The target is tRNA (Cmo5U34)-methyltransferase from Clostridium.

Target sequence: MDSENFMNNKYDKCINEWNDIFSKEVPNAPTKSTSGNEVFDKGIKWICTGTKKIIDFGCGNGTALFLCAINGTQYNIGIDLSEKGIESAKKRAEQMLKGEFHFVQGSIDILKNIDDSYVDAVILSNIIDNLYPDDTEVLINEVEHWCSENGKHCLKKVMQ

Starting minibinder sequence: DDDFESFKKKFKEIKDKKGKKQFPLFLFFRYDKEKDTFTVFIVVDGFVAEFQFDKDDKKDLIEFLRQAKKAVNEEESKEAIKKLFEEKKEEN

Predicted starting complex, target first:
């Protein structure tokens, strides 16, 4: 386990700030198919049409993925650096009536080691607040590998 | 491309008028196997925009995201995201 690399993340200040935010919440799952923000809800409806497997990078406490599950996604993968965000997301997932959820504390480096199947869609929520520009470029390039029919490329990298 | 260039110009105008007051920026990505294209749904400050990129032609999107990062007021964006992701507590 790369616990030392994980603990020396260049995002430590950001991680600490979001951990503080998420540690203070009560982890209740949403019951409605919308967030109440009209523009964000358009994005959710858009991404969920015809989508079964979805990744949210920067998922926080999982809210976007829970909304996706209510709107029909089946396999919902969430990744965030915040331990408290992931902890909250896991507790909220226990309350969900629909969907399978897999929440992982990690960065983009952990994705390179996953022997994952092809996904239909990717959400990059909170990207502006959480990522340095160079990491954003890396993530956009990785999304191509996850979302393309070249899911073989992602499996090839992981198996190699 | 002209539509995406127009969008970038509109976003810059909003930034200039509001100074460093910033709005959440969310990206939703899909890949269309039949067309071999990325479709990106961008959510900014009360409007949405949808663009298609060939999978080899996303340099403009990456540069836009770099410029958008510089324009974001991190504290206001954090509060907006926090509010969006808070669950309603008023059930009574």
């Amino acid at each position: 386990m790369d616990s030392e690399n994980f603990m020396n993340n260049k995002y430590d200040k950001c991680i600490n700030e979001w951990n503080d935010i998420f540690s203070k919440e009560v982890p209740n799952a949403p019951t409605k198919s919308t967030s109440g923000n009209e523009v964000f809800d358009k994005g959710i409806k858009w991404i969920c049409t015809g989508t079964k497997k979805i990744i949210d990078f920067g998922c926080g406490n999982g809210t976007a993925l829970f909304l996706c599950a209510i709107n029909g996604t089946q396999y919902n993968i969430g990744i965030d650096l915040s331990e408290k965000g992931i902890e909250s997301a896991k507790k909220r997932a226990e309350q969900m009536l629909k969907g399978e959820f897999h929440f992982v504390q990690g960065s983009i480096d952990i994705l390179k080691n996953i022997d994952d199947s092809y996904v239909d869609a990717v959400i990059l929520s909170n990207i502006i607040d959480n990522l340095y520009p160079d990491d954003t470029e890396v993530l956009i390039n990785e999304v191509e590998h996850w979302c393309s029919e070249n899911g073989k490329h992602c499996l090839k990298k992981v198996m190699q | 491309d002209d539509d995406f260039e127009s969008f970038k110009k509109k976003f810059k105008e909003i930034k200039d008028k509001k100074g460093k007051k910033q709005f959440p920026l969310f990206l939703f990505f899909r890949y269309d196997k039949e067309k071999d294209t990325f479709t990106v749904f961008i959510v900014v400050d009360g409007f949405v925009a949808e663009f298609q990129f060939d999978k080899d032609d996303k340099k403009d999107l990456i540069e836009f995201l770099r410029q958008a990062k510089k324009a974001v007021n991190e504290e206001e964006s954090k509060e907006a995201i926090k509010k969006l992701f808070e669950e309603k507590k008023e059930e009574n």

All structures and binding outcomes here are computer predictions, not measurements.

The first variant is L27I+R30Y+E50T+F85Y. Binder Leu27 pairs backbones with target Leu124, while Arg30 lies against target Trp46 and Ile47 and hydrogen-bonds to Ile47, Thr49 and Thr51. Binder Glu50 touches target Trp46, and Phe85 touches target Thr63. So here's the deal with this variant: it is predicted to bind far worse. No reliable complex emerges, so contacts cannot single out a cause. The starting design remains the parent sequence, on which new swaps are made.

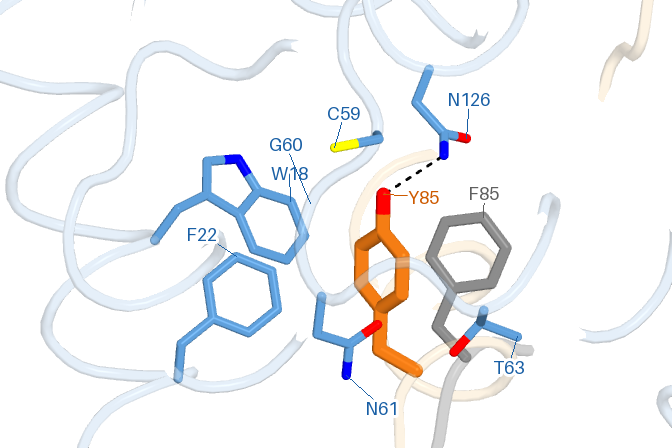
F85Y near target Trp18, Phe22 and Thr63, with the old side chain gray, the new one orange and target residues blue. Only one of the repeated predictions is pictured each time, with dashes for its possible hydrogen bonds; the text counts only contacts that most of the models share.

In L25V+F29L, the old Leu25 touches target Ile128, and Phe29 covers target Val122, Leu124, Ile140 and Val143. For this variant, predicted binding deteriorates. The binder's placement is uncertain, but a shorter, branched leucine may fit that hydrophobic patch less well than Phe29.

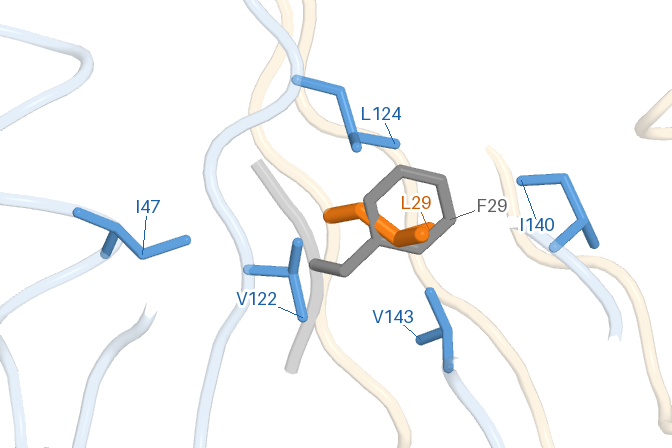
F29L beside target Val122, Leu124, Ile140 and Val143.

Next comes F28L+S77G. Binder Phe28 sits among target Phe40, Gly43, Ile44, Trp46, Ile47 and Ile123, and binder Ser77 hydrogen-bonds to target Asp129. Introducing the pair decreases predicted affinity. The binder shifts, Leu28 no longer reaches target Phe40 or Ile44, and Gly77 makes no lasting contact. An underfilled pocket is a plausible cause, though glycine may also loosen the binder's third helix.

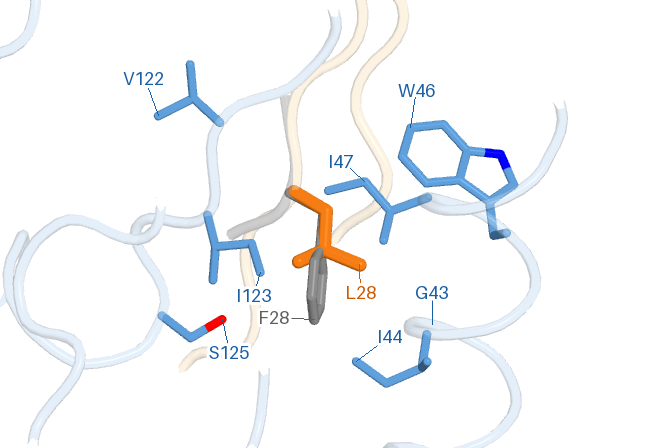
F28L among target Gly43, Ile44, Trp46, Ile47 and Ile123.

F28V+R30W+K58M+K88E changes both first-strand residues that meet target Trp46 and Ile47. It also replaces Lys58, which bonds to target Asn141 and Glu144, and Lys88, which grazes target Lys32. This variant is expected to bind far worse. It has no dependable docked structure, although a small valine in the pocket and the loss of Lys58's salt bridge could both contribute.

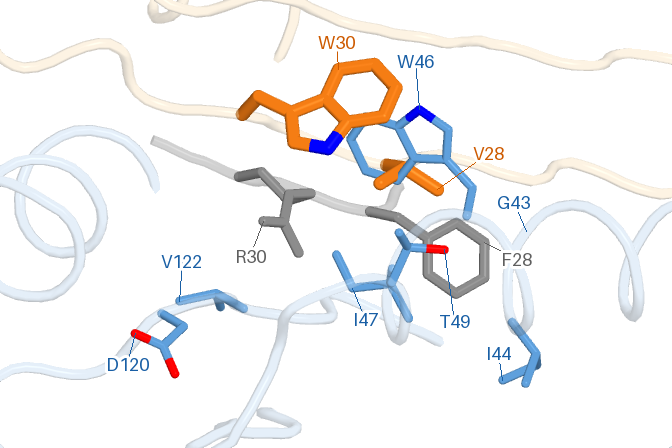
F28V+R30W laid onto the parent's pose, near target Ile44, Trp46, Ile47 and Thr49.

Now take F41I+K89S. Phe41, on the binder's second strand, rests on target Lys42, Gly43 and Trp46, while binder Lys89 only brushes target Val26. Modelled binding deteriorates sharply, and no convincing arrangement is found. Perhaps a flat ring covers the helix surface at target Gly43 better than isoleucine can, but that swap is not tested alone.

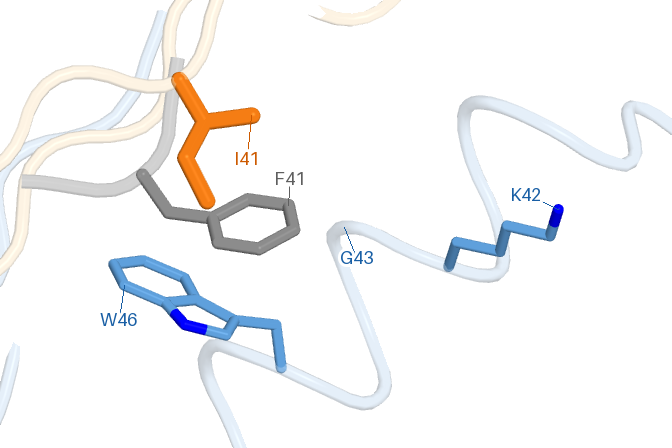
F41I against target Lys42, Gly43 and Trp46.

F28R+F38N+F47V+E50K replaces the binder's pocket-filling Phe28 along with Phe38, which lies on target Val143, Glu144 and Cys147. Binder Phe47 skims target Val39, and Glu50 meets target Trp46. These swaps greatly decrease computed affinity, leaving no trustworthy pose. Burying arginine's charge in a hydrophobic pocket is one likely cost.

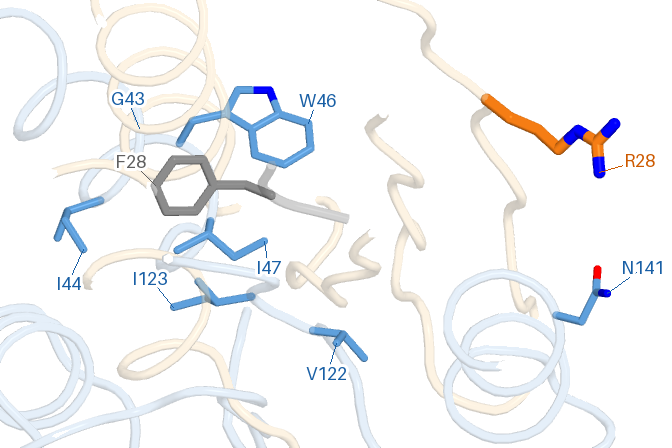
F28R laid onto the parent's pose, among target Ile44, Trp46, Ile47 and Ile123.

F29M+K33R+F41Y revisits Phe29, on the patch around target Val143, and Phe41, beside target Trp46. The loop residue Lys33 touches target Tyr118 and Glu149. Here's the deal: this variant is predicted to bind better, and it becomes the parent sequence.

Met29 keeps the backbone bond to target Val122, Tyr41 keeps the old ring's contacts, and Arg33 hydrogen-bonds to the backbone of target Glu144 and Cys147. The binder shifts, bringing its Asp3 to target Arg92 and its Phe4 to target Asn37, while salt bridges to target Glu17 and Glu137 disappear. The new loop and first-helix contacts may explain the gain, which belongs to the swaps jointly.

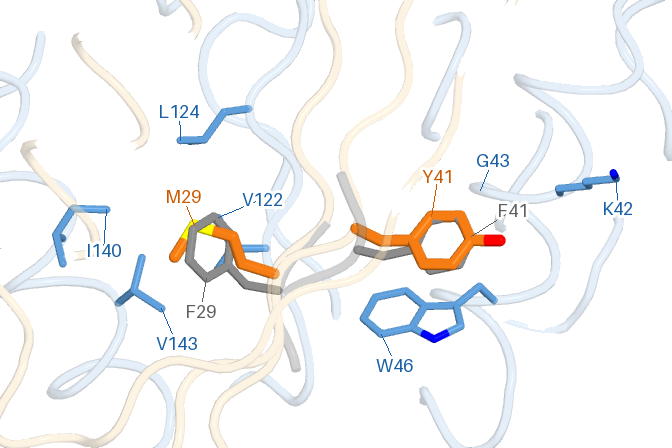
F29M+F41Y with target Gly43, Trp46, Val122, Leu124 and Val143.

In K10Y+R33H+I62H, the old Lys10 lies along target Trp18, Ile21 and Phe22 and forms a salt bridge with Glu25. Binder Arg33 holds the target backbone, and Ile62 touches target Glu137 and Ile140. Predicted binding deteriorates. Tyr10 loses target Glu25 and Ile21, His33 trades the hydrogen bonds for contact with target Gly151, and His62 keeps the same neighbours. The lost polar bonds are a likely reason.

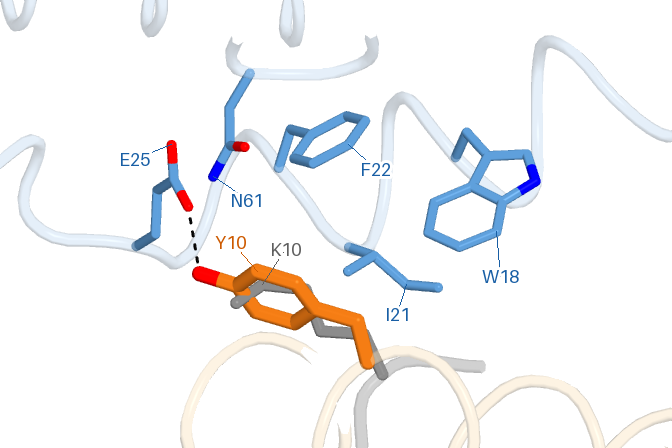
K10Y near target Trp18, Ile21, Phe22 and Glu25.

Consider R30F+T39D+Y41F+D45E. Binder Arg30, Thr39 and Tyr41 all touch target Trp46, whereas binder Asp45 has no stable partner. Introducing these swaps increases predicted affinity, and all are carried forward.

Phe30 gives up arginine's hydrogen bonds but contacts target Trp46, Ile47, Ala121, Leu155 and Lys157. Binder Asp39 and the restored Phe41 stay on Trp46, binder Glu50 gains a hydrogen bond to it, and Glu45 grazes target Val39. Broader nonpolar packing at position 30 may outweigh the lost bonds, though its share cannot be separated.

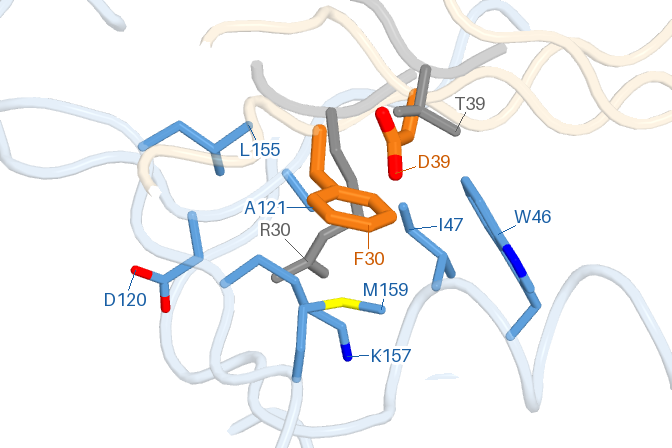
R30F+T39D beside target Trp46, Ile47, Ala121, Leu155 and Lys157.

L25V+E34L alters two binder loops. Leu25 now pairs backbones with target Asn126 and touches Ile128, while binder Glu34 makes no consistent contact. Modelled binding improves, giving a new parent sequence. Val25 adds a backbone bond and packing with target Ile127, and Leu34 reaches target His153, which may secure both ends of the first strand. This also points toward F29L as the trouble in the earlier L25V variant, although the parent differed.

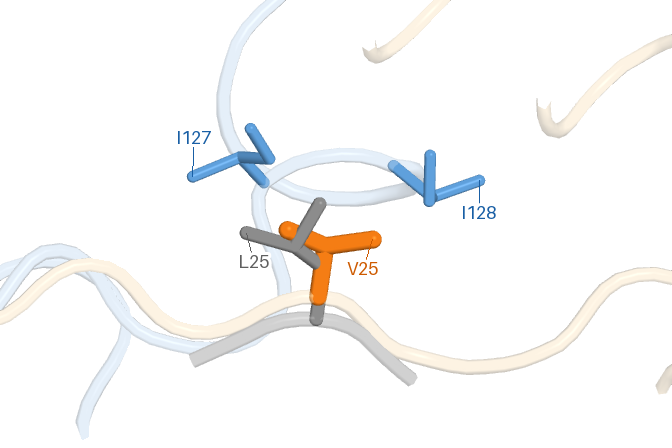
L25V next to target Ile127 and Ile128.

In F23V+F38W+K69I, the old Phe23 brushes target Ile128 and Phe38 rests on target Glu144. Binder Lys69 hydrogen-bonds to the backbone of target Ile127 and Leu131. This one is predicted to bind far worse. The pose moves: Val23 skims target Asp129, Trp38 meets target Cys147, and Ile69 lies on target Ile128, Thr136 and Ile140. Isoleucine cannot replace lysine's hydrogen bonds, and tryptophan's bulk may add to the cost.

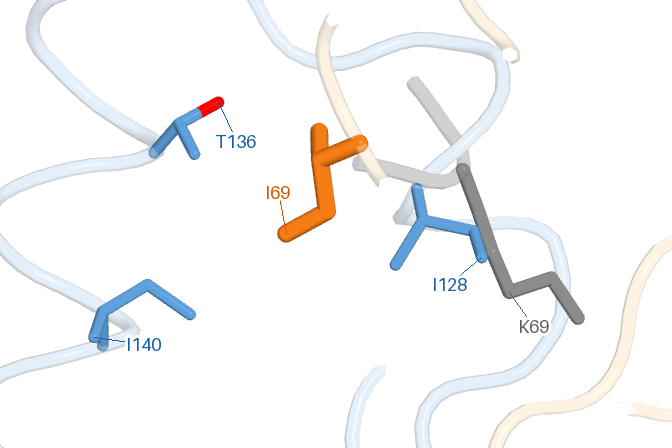
K69I near target Ile128, Thr136 and Ile140, with the old binder laid onto the new pose.

F38W+A49E+R66Q again changes the ring on target Glu144, along with Ala49, which has no regular contact, and Arg66, which just reaches target Pro133. Computed binding deteriorates steeply. Trp38 spreads over target Val143, Glu144 and Cys147, while binder Glu49 and Gln66 remain peripheral. Binder Phe4 and Lys10 lose contacts, so a disturbed first helix may be responsible.

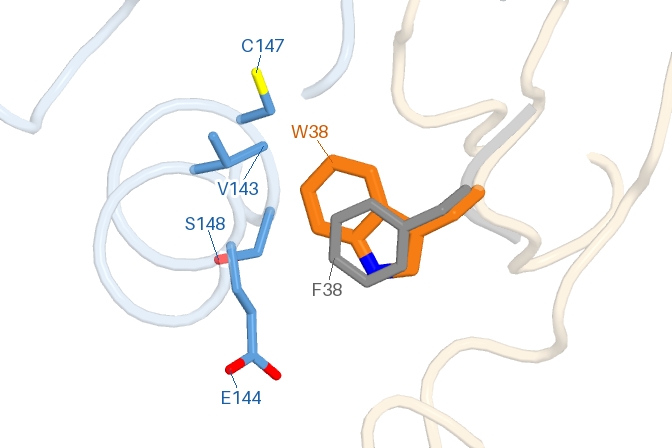
F38W against target Val143, Glu144 and Cys147.

Next is K8P+F41Y+V44A. Binder Lys8 and Val44 lightly touch target Asn37 and Val39, respectively, and Phe41 lies against target Trp46. The swaps greatly decrease predicted affinity. Tyr41 and Ala44 keep their partners, but Pro8 has none, and binder Asp3 loses target Thr63 and Arg92. Since Tyr41 was tolerated earlier, proline distorting the first helix is the likelier explanation.

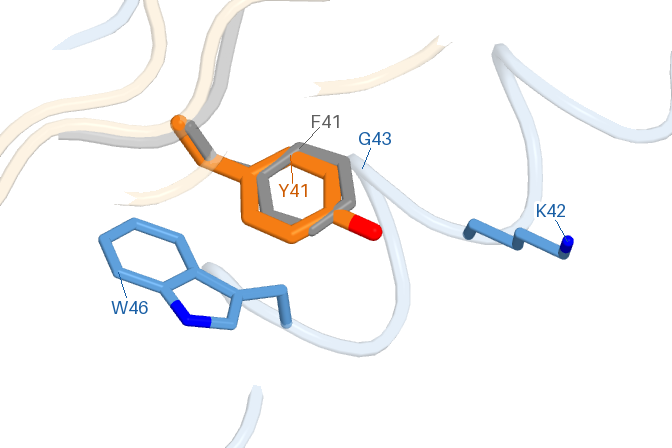
F41Y beside target Lys42, Gly43 and Trp46.

In F4L+R33Q, the old Phe4 pairs backbones with target Ser35 and leans on Asn37 and Phe40. Binder Arg33 now engages target Gly151 and Lys152. So here's the deal: predicted binding is worse. Leu4 touches only target Ser35, and Gln33 moves to target Leu155. Both positions lose a backbone bond and their former packing, so either could account for the decline.

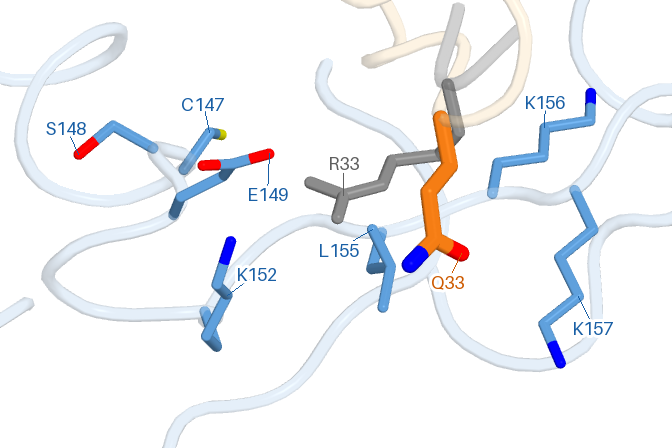
R33Q near target Cys147, Lys152 and Leu155.

R66Q+S77G changes two helical binder residues: Arg66 grazes target Pro133, and Ser77 no longer has a steady partner. Predicted binding deteriorates greatly, with no reliable complex. The sparse contacts do not explain this.

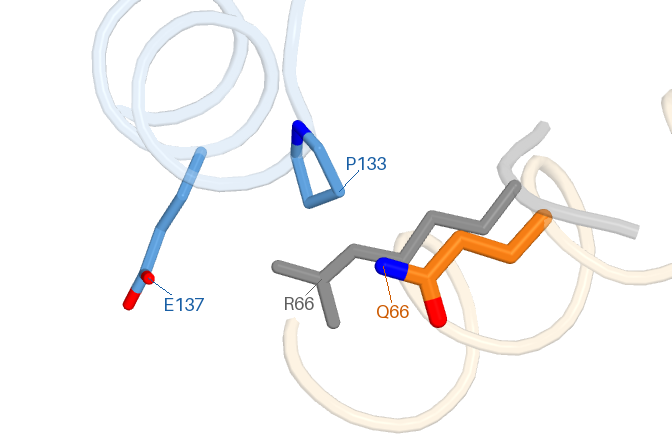
R66Q near target Pro133 and Glu137.

The best design overall carries L25V+F29M+R30F+K33R+E34L+T39D+D45E. It has a confidently modelled interface and is predicted to bind far better than the start.

Final sequence: DDDFESFKKKFKEIKDKKGKKQFPVFLFMFYDRLKDTFDVFIVVEGFVAEFQFDKDDKKDLIEFLRQAKKAVNEEESKEAIKKLFEEKKEEN

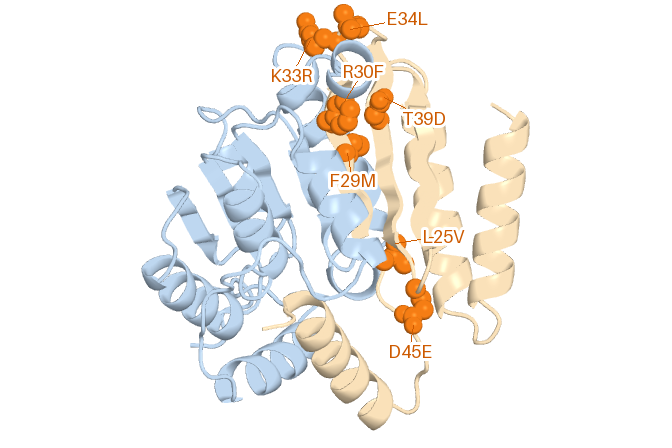
The final complex, with the target pale blue, the binder pale orange and side chains that differ from the start as orange spheres.

The predictions favor a binder whose first strand and flanking loops pair backbones with target Val122, Leu124, Asn126, Ile127 and Lys152. Aromatic rings at binder positions 28, 30 and 41 cover the target helix around Trp46. Nearby, the favored binder has valine at 25, flexible methionine at 29, arginine at 33 and leucine at 34. Its helices add Phe4 against target Phe40, salt bridges from Asp3, Lys10 and Lys58, and hydrogen bonds from Lys69 to the target backbone.

Because the swaps came in groups, each warning is tentative. The predictions disfavor smaller or charged residues at binder position 28, leucine at 29, isoleucine at 41, tryptophan at 38, glutamine at 66, and proline at 8 or glycine at 77 within the helices.